# Mutational analysis of a nanobody designed against a Flavobacterium YopX domain protein

The target was a YopX protein domain-containing protein from Flavobacterium.

Target sequence: MKYKDELVFIDNETGEKLIFNFNTWIEVIKGIIVKYTNKDSLEAEDLIMKRNFLMPETYNQVIFYSHDTEYHWAMLLVYGDNYWLNGINSDEPIDYLEWDQEYRKVNSLKEESFEFV

Starting nanobody, numbered sequentially rather than by an antibody scheme: QVQLVESGGGLVQAGGSLRLSCAASERLSRLKAMGWFRQAPGKEREFVAAIDWTGAYKDYADSVKGRFTISRDNNKNTISLQMNSLKPEDTAVYYCAATRWWGGGSDPENYKHWGQGTQVTVSS

Structure prediction before any mutation:
Amino acid sequence: MKYKDELVFIDNETGEKLIFNFNTWIEVIKGIIVKYTNKDSLEAEDLIMKRNFLMPETYNQVIFYSHDTEYHWAMLLVYGDNYWLNGINSDEPIDYLEWDQEYRKVNSLKEESFEFV
Amino acid sequence: QVQLVESGGGLVQAGGSLRLSCAASERLSRLKAMGWFRQAPGKEREFVAAIDWTGAYKDYADSVKGRFTISRDNNKNTISLQMNSLKPEDTAVYYCAATRWWGGGSDPENYKHWGQGTQVTVSS
């Protein structure tokens, strides 16, 4: 696995620092696919690999990844663009926050995928 | 369930300033976009300003550009609207709104969570 946590990016105009936990982000997306869709772990890994999330090199590239929740990214990967218009609910499941917190803890992942310092 | 609470409304003379704040019951990292809408008596609700949770993307209605500034404070889970050079036409109830993904900002149908509103009245 080539994804890493604790990647640091700085907005050159403002000096604002953003930490991107890329491995955590990917693993949470994968976990959502397995938990909330009919895909298994191998299928989830294949969807993520086919999407080919590039290692971000700039602050703005990290911001792009941050504009959708992990849940929304997962649903986009499985069901495609505009999935909410085709009968797949875009609202996070009622148990999502509890599941997310436990999943990160059990798998030794970061509490946040994106952190401002 | 996300709760949004506006504050900072009131009565001000034309040319004056007000600062609105909106406190969210969740971290802003979970509310990917937030914004302000307003509704004057007898008019439809209109877009005022929006900001993504990072502050990198901001959008404003043409009628307020240069006068209003939207900002965020992730530590306090708040967004704010600094309103300068106020005009009687800015008189309205101002609503805070939030959604879980950035949809360009201006369409109220993209926002699933709304505050109760705060009155801003600008006198001549």

All structures and binding effects described here were computed, and confirming them would take experiments.

## 1. G105F/P108E

G105F/P108E, in CDR3 of the starting nanobody, was predicted to weaken binding. It replaced a flexible glycine with an aromatic residue and a rigid proline with an acidic one. Neither the starting design nor the variant could be placed reliably on the target, so contacts offered no explanation. The starting design remained the template.

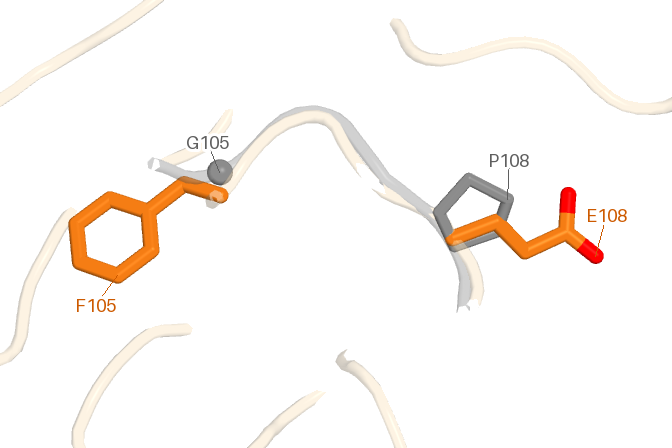
G105F/P108E, with the old binder laid onto the new pose, old side chains in gray and new ones in orange; target residues, blue in the close-ups, are too distant to appear here. These views use one predicted model apiece and draw its polar contacts as dashes; a bond that most other predictions lack is treated as absent in the text.

## 2. R30S

The CDR1 variant R30S was expected to be a weaker binder and was dropped. Serine removed the length and positive charge of Arg30, but the binding mode was uncertain with either residue, and no particular interaction could be blamed.

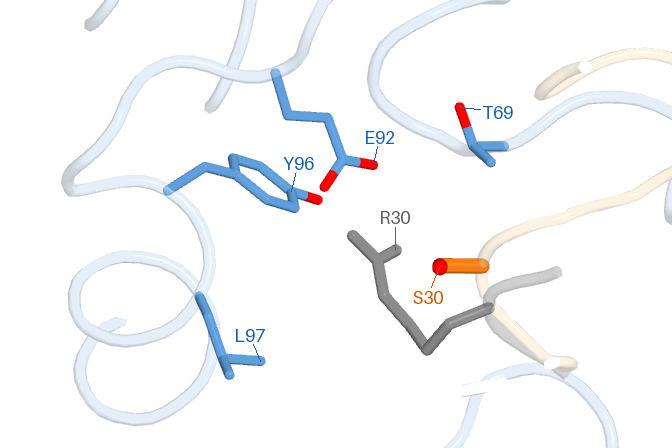
R30S with target residues Thr69, Glu92, Tyr96 and Leu97.

## 3. T54F

In CDR2, T54F was predicted to weaken binding. Exchanging a small polar side chain for a large aromatic ring still gave no dependable model of the complex, leaving the cause unresolved. The template was unchanged.

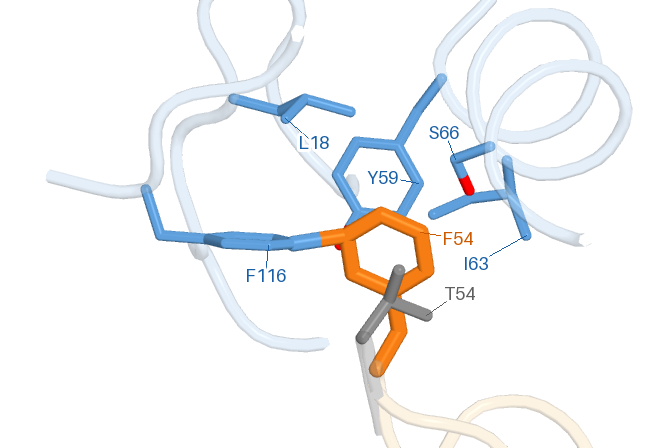
T54F with target residues Leu18, Tyr59, Ile63, Ser66 and Phe116.

## 4. T54A

T54A was predicted to strengthen binding. The nanobody now adopted a credible pose, with Ala54 resting against the target's helical Ile63 and strand residue Phe116. A methyl group may have suited this hydrophobic spot better than the branched, hydroxyl-bearing threonine or the bulky phenylalanine. This variant became the template.

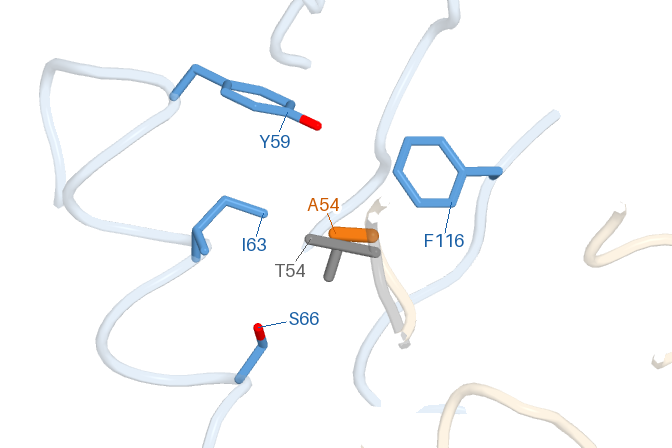
T54A with target residues Tyr59, Ile63, Ser66 and Phe116.

## 5. T99G

Adding T99G in CDR3 gave a variant expected to be a stronger binder. Neither Thr99 nor Gly99 made lasting contact with the target, but the neighboring binder residues gained some: Arg100 with target Thr69, and Trp101 with target Trp84. The effect therefore appeared indirect, perhaps because glycine's backbone freedom let the loop settle against the surface. T99G was carried forward.

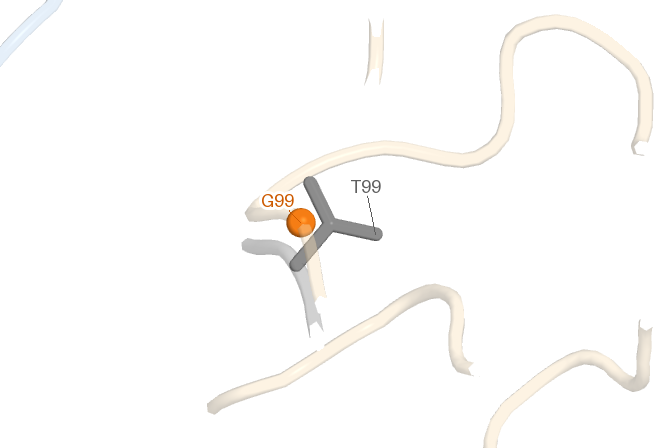
T99G, with no target residue near enough to be drawn.

## 6. R27Y

R27Y, in CDR1, was predicted to weaken binding greatly. Arg27 had formed a salt bridge with Glu112 in a target loop, whereas the neutral tyrosine found no stable partner. The bridge from binder Arg72 to target Glu16 and the contact of binder Arg100 with target Thr69 also disappeared. Arg27 may thus have helped to position the nanobody as a whole, and it was retained.

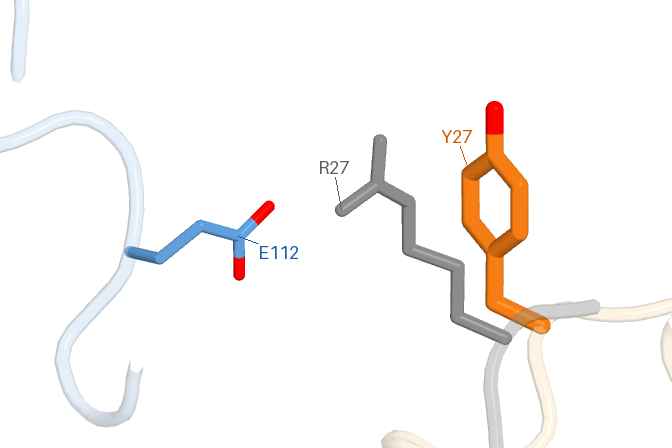
R27Y with target residue Glu112.

## 7. R30Q

The R30Q variant was expected to be a much weaker binder. In CDR1 of the template, Arg30 paired with target Glu92 and lay against Leu97. The shorter, uncharged glutamine only grazed target Thr69, Glu70 and Glu92, and a new hydrogen bond from binder Trp53 to the backbone of target Ser66 did not compensate. Together with R30S, this suggested that the position needed both reach and positive charge. The mutation was discarded.

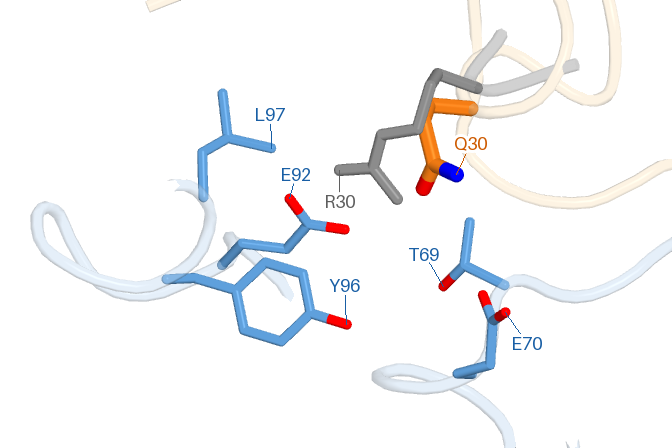
R30Q with target residues Thr69, Glu70, Glu92, Tyr96 and Leu97.

## 8. W53L/R100H

Combining W53L in CDR2 with R100H in CDR3 was predicted to weaken binding sharply. Trp53 had donated a hydrogen bond to target Ser66 and nestled against that residue, Phe114 and Phe116, while Arg100 had touched target Thr69. The variant had no reliable pose. Leucine lacks the indole's broad face and donor group, and histidine is shorter than arginine and mostly neutral, so either mutation could have been responsible. Neither was kept.

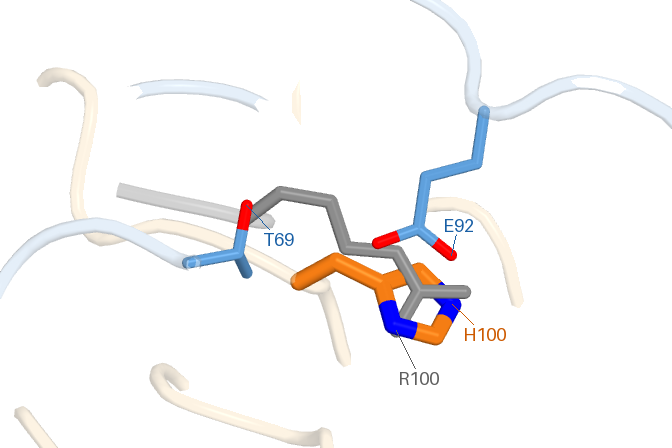
R100H with target residues Thr69 and Glu92.

## 9. K32L

A large weakening of binding was predicted for K32L in CDR1. Lys32 had run along target Ser66, His67, Asp68 and Thr69, where a helix gives way to a loop, and had hydrogen-bonded to the Ser66 backbone. With leucine, the complex could no longer be modelled with confidence. A branched hydrocarbon cannot donate that bond and was probably a poor match for this polar stretch. Lys32 stayed in the template.

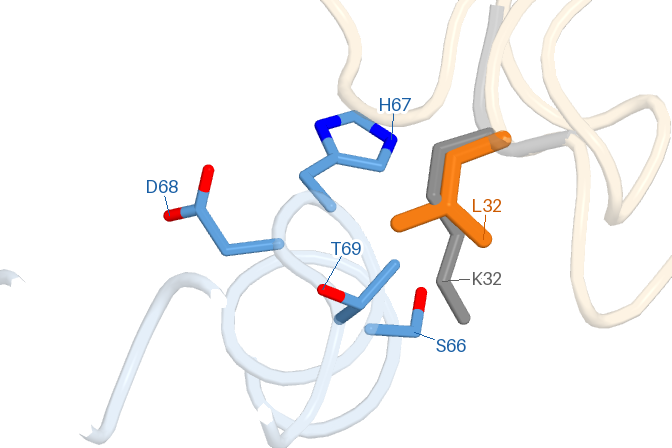
K32L with target residues Ser66, His67, Asp68 and Thr69.

## 10. D52Y

D52Y, in CDR2, was expected to make the nanobody a far weaker binder. Asp52 had sat against target His67 and formed a hydrogen bond with it, but the tyrosine variant lacked a well-defined binding mode. The compact carboxylate likely met the imidazole at a distance that a long aromatic side chain could not reproduce. The template kept Asp52.

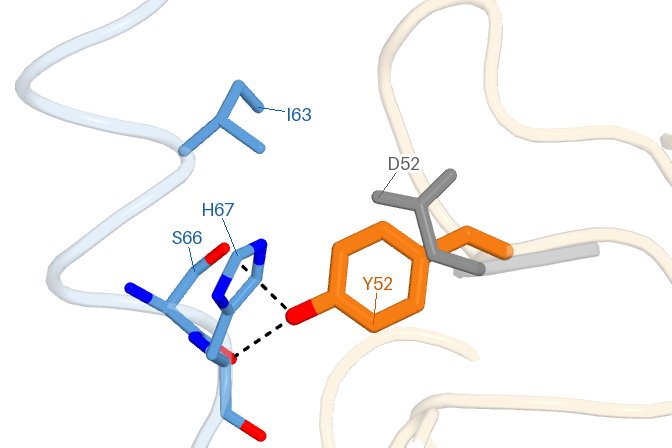
D52Y with target residues Ile63, Ser66 and His67.

## 11. A54L

The CDR2 mutation A54L was predicted to weaken binding. In the current template, Ala54 touched only target Phe116. Leucine reached Leu18 and Ile63 as well, and binder Trp53 gained a hydrogen bond to the backbone of target Ser66. These added contacts did not account for the result, although a larger side chain may have shifted the loop from its preferred seat. Ala54 was retained.

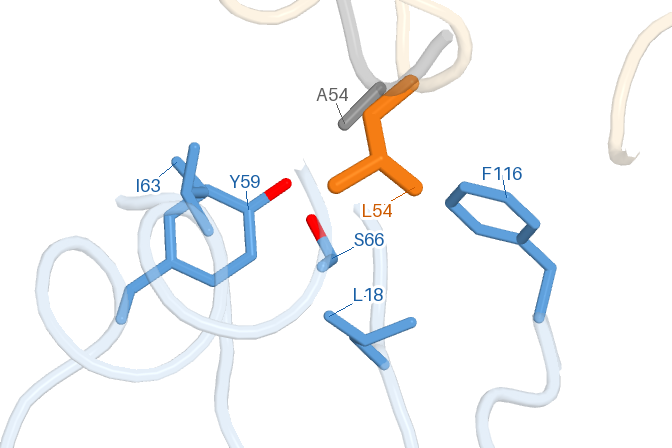
A54L with target residues Leu18, Tyr59, Ile63, Ser66 and Phe116.

## 12. A56D/G105T

The A56D/G105T variant, altered in CDR2 and CDR3, was expected to be a stronger binder. Ala56 had touched target Ile63, whereas Asp56 lay against target Tyr59 and hydrogen-bonded to it. The aspartate also came close to the like charge of target Asp11, and binder Arg72 lost its salt bridge to target Glu16. Position 105 had no persistent target contact before or after.

The bond to Tyr59 was a plausible source of the gain, but an indirect effect of Thr105 on CDR3 could not be excluded. Both mutations entered the template.

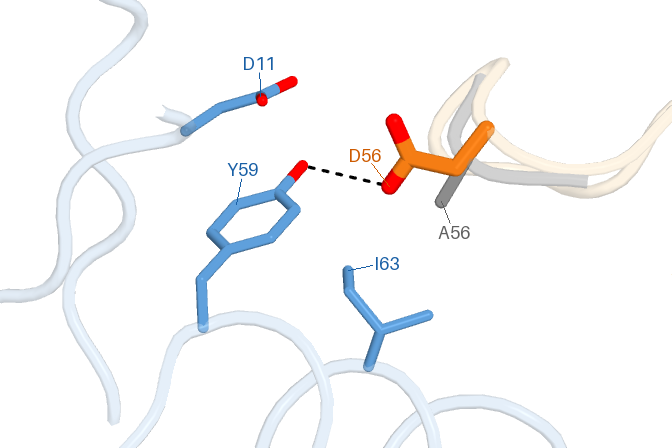
A56D with target residues Asp11, Tyr59 and Ile63.

## 13. A54K

A54K was predicted to weaken binding substantially. Like alanine, the CDR2 lysine touched target Phe116, and it added contact with Ile63, a salt bridge to Glu16 and a hydrogen bond to Tyr59. However, binder Asp56 no longer rested against Tyr59. The long, charged side chain may have disturbed its neighbor at a site better suited to a small nonpolar group. The variant was not adopted.

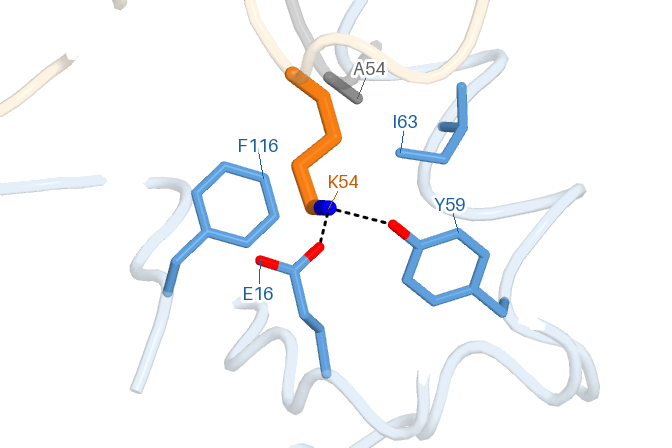
A54K with target residues Glu16, Tyr59, Ile63 and Phe116.

## 14. W53R

With W53R in CDR2, the nanobody was expected to be a much weaker binder. Tryptophan had engaged target Ser66, Phe114 and Phe116, while arginine left the pose uncertain. Arginine can also donate hydrogen bonds, so the result suggested that the large aromatic surface mattered beside the target's phenylalanines. This agreed with W53L/R100H and showed that changing position 53 alone could disrupt the model. Trp53 was kept.

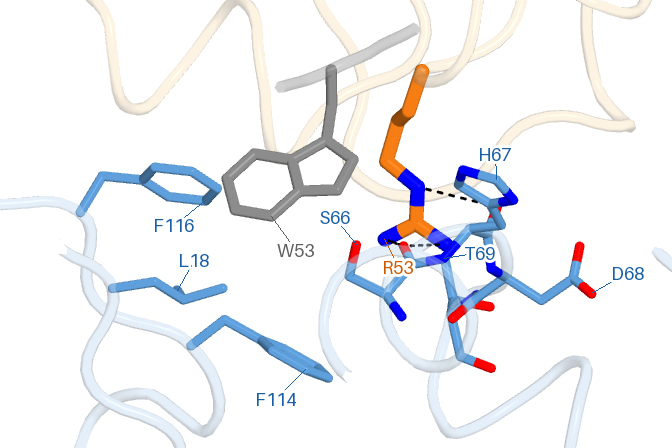
W53R with target residues Ser66, His67, Phe114 and Phe116.

## 15. A54I/D56A

The CDR2 pair A54I/D56A was predicted to weaken binding markedly. Ile54 kept the contact with target Phe116 and added Ile63. Ala56 returned to Ile63, giving up the hydrogen bond to Tyr59 while removing the charge near Asp11. Binder Trp53 gained a bond to the target's Ser66 backbone, but binder Arg100 lost its backbone hydrogen bond with target Thr69. Extra bulk at position 54 and the loss of Asp56 could each have contributed, and the template was left as it was.

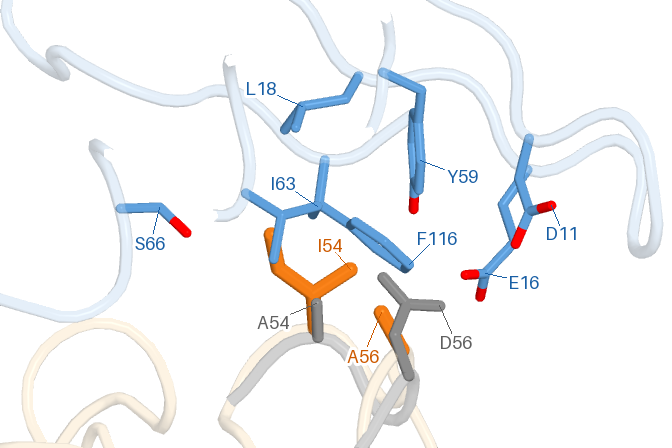
A54I/D56A with target residues Asp11, Leu18, Tyr59, Ile63 and Phe116.

## 16. K112R

K112R, in CDR3, was predicted to strengthen binding. Binder Lys112 had formed a salt bridge with target Asp91 and a hydrogen bond with Ser90, and arginine preserved only the salt bridge. The contacts alone therefore did not explain the gain, though the planar guanidinium group may have paired better with the carboxylate. This variant became the template.

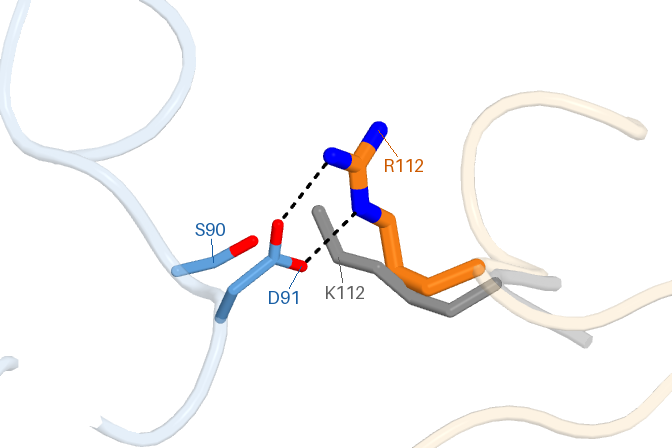
K112R with target residues Ser90 and Asp91.

## 17. D56H

The CDR2 variant D56H was expected to be a far weaker binder. Histidine still touched and hydrogen-bonded to target Tyr59, added contact with Ile63 and avoided the like-charge pairing with Asp11. Nothing in these contacts accounted for the decline. Aspartate may have offered a better bond geometry or loop shape, and it was retained.

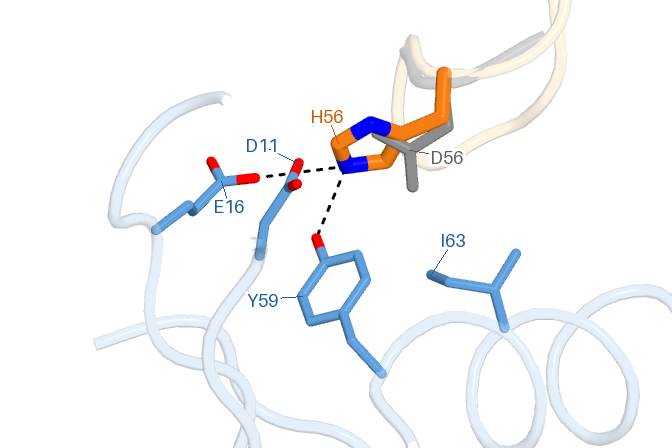
D56H with target residues Asp11, Glu16, Tyr59 and Ile63.

## 18. K32R

K32R, in CDR1, was predicted to weaken binding severely. Arginine kept the hydrogen bond to the target's Ser66 backbone and the contacts with His67 and Thr69, but no longer lay against Ser66 or Asp68. Given the K32L result, the site appeared to need a slender hydrogen-bond donor, with positive charge alone being insufficient. The mutation was not kept.

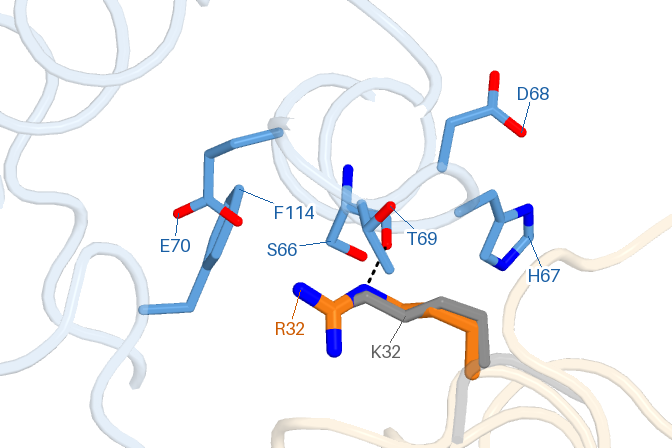
K32R with target residues Ser66, His67, Asp68 and Thr69.

## Best design and preferences of the target

The best design was variant 16, which carried T54A/A56D/T99G/G105T/K112R. It was expected to be a far stronger binder than the starting nanobody, and its interface was modelled with confidence.

Final sequence: QVQLVESGGGLVQAGGSLRLSCAASERLSRLKAMGWFRQAPGKEREFVAAIDWAGDYKDYADSVKGRFTISRDNNKNTISLQMNSLKPEDTAVYYCAAGRWWGGTSDPENYRHWGQGTQVTVSS

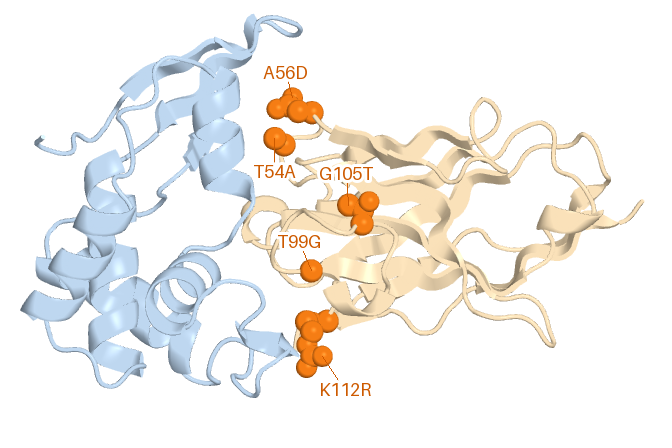
The final complex, with the target in pale blue, the binder in pale orange and side chains that differ from the start as orange spheres.

The predictions favored a binder that gripped the target's Ser66–Thr69 stretch with closely fitted side chains: lysine at position 32, aspartate at 52 for His67, and tryptophan at 53 for Ser66, Phe114 and Phe116. Binder Arg100 and Trp102 added backbone-to-backbone hydrogen bonds with target Thr69 and His67, respectively. Binder Tyr57 covered target Ile63 and His67, and Trp101 contacted Asp68, His72, Trp84 and Ser90, although neither these aromatic residues nor Trp102 were varied.

The target's acidic loops favored arginine partners, with binder Arg27 pairing with Glu112, Arg30 and Arg100 with Glu92, and Arg112 with Asp91. Small residues were preferred elsewhere in the binder: alanine at 54 beside target Phe116, glycine at 99 ahead of the contacting CDR3 residues, and aspartate at 56 beside target Tyr59, though its advantage over alanine was never isolated.

The predictions argued against neutralizing binder Arg27 or Arg30, replacing Asp52 or Trp53, enlarging position 54 or placing histidine at 56. Added contacts did not ensure stronger predicted binding, and even the conservative lysine-to-arginine exchange depended on its site, being favored at position 112 and strongly disfavored at 32.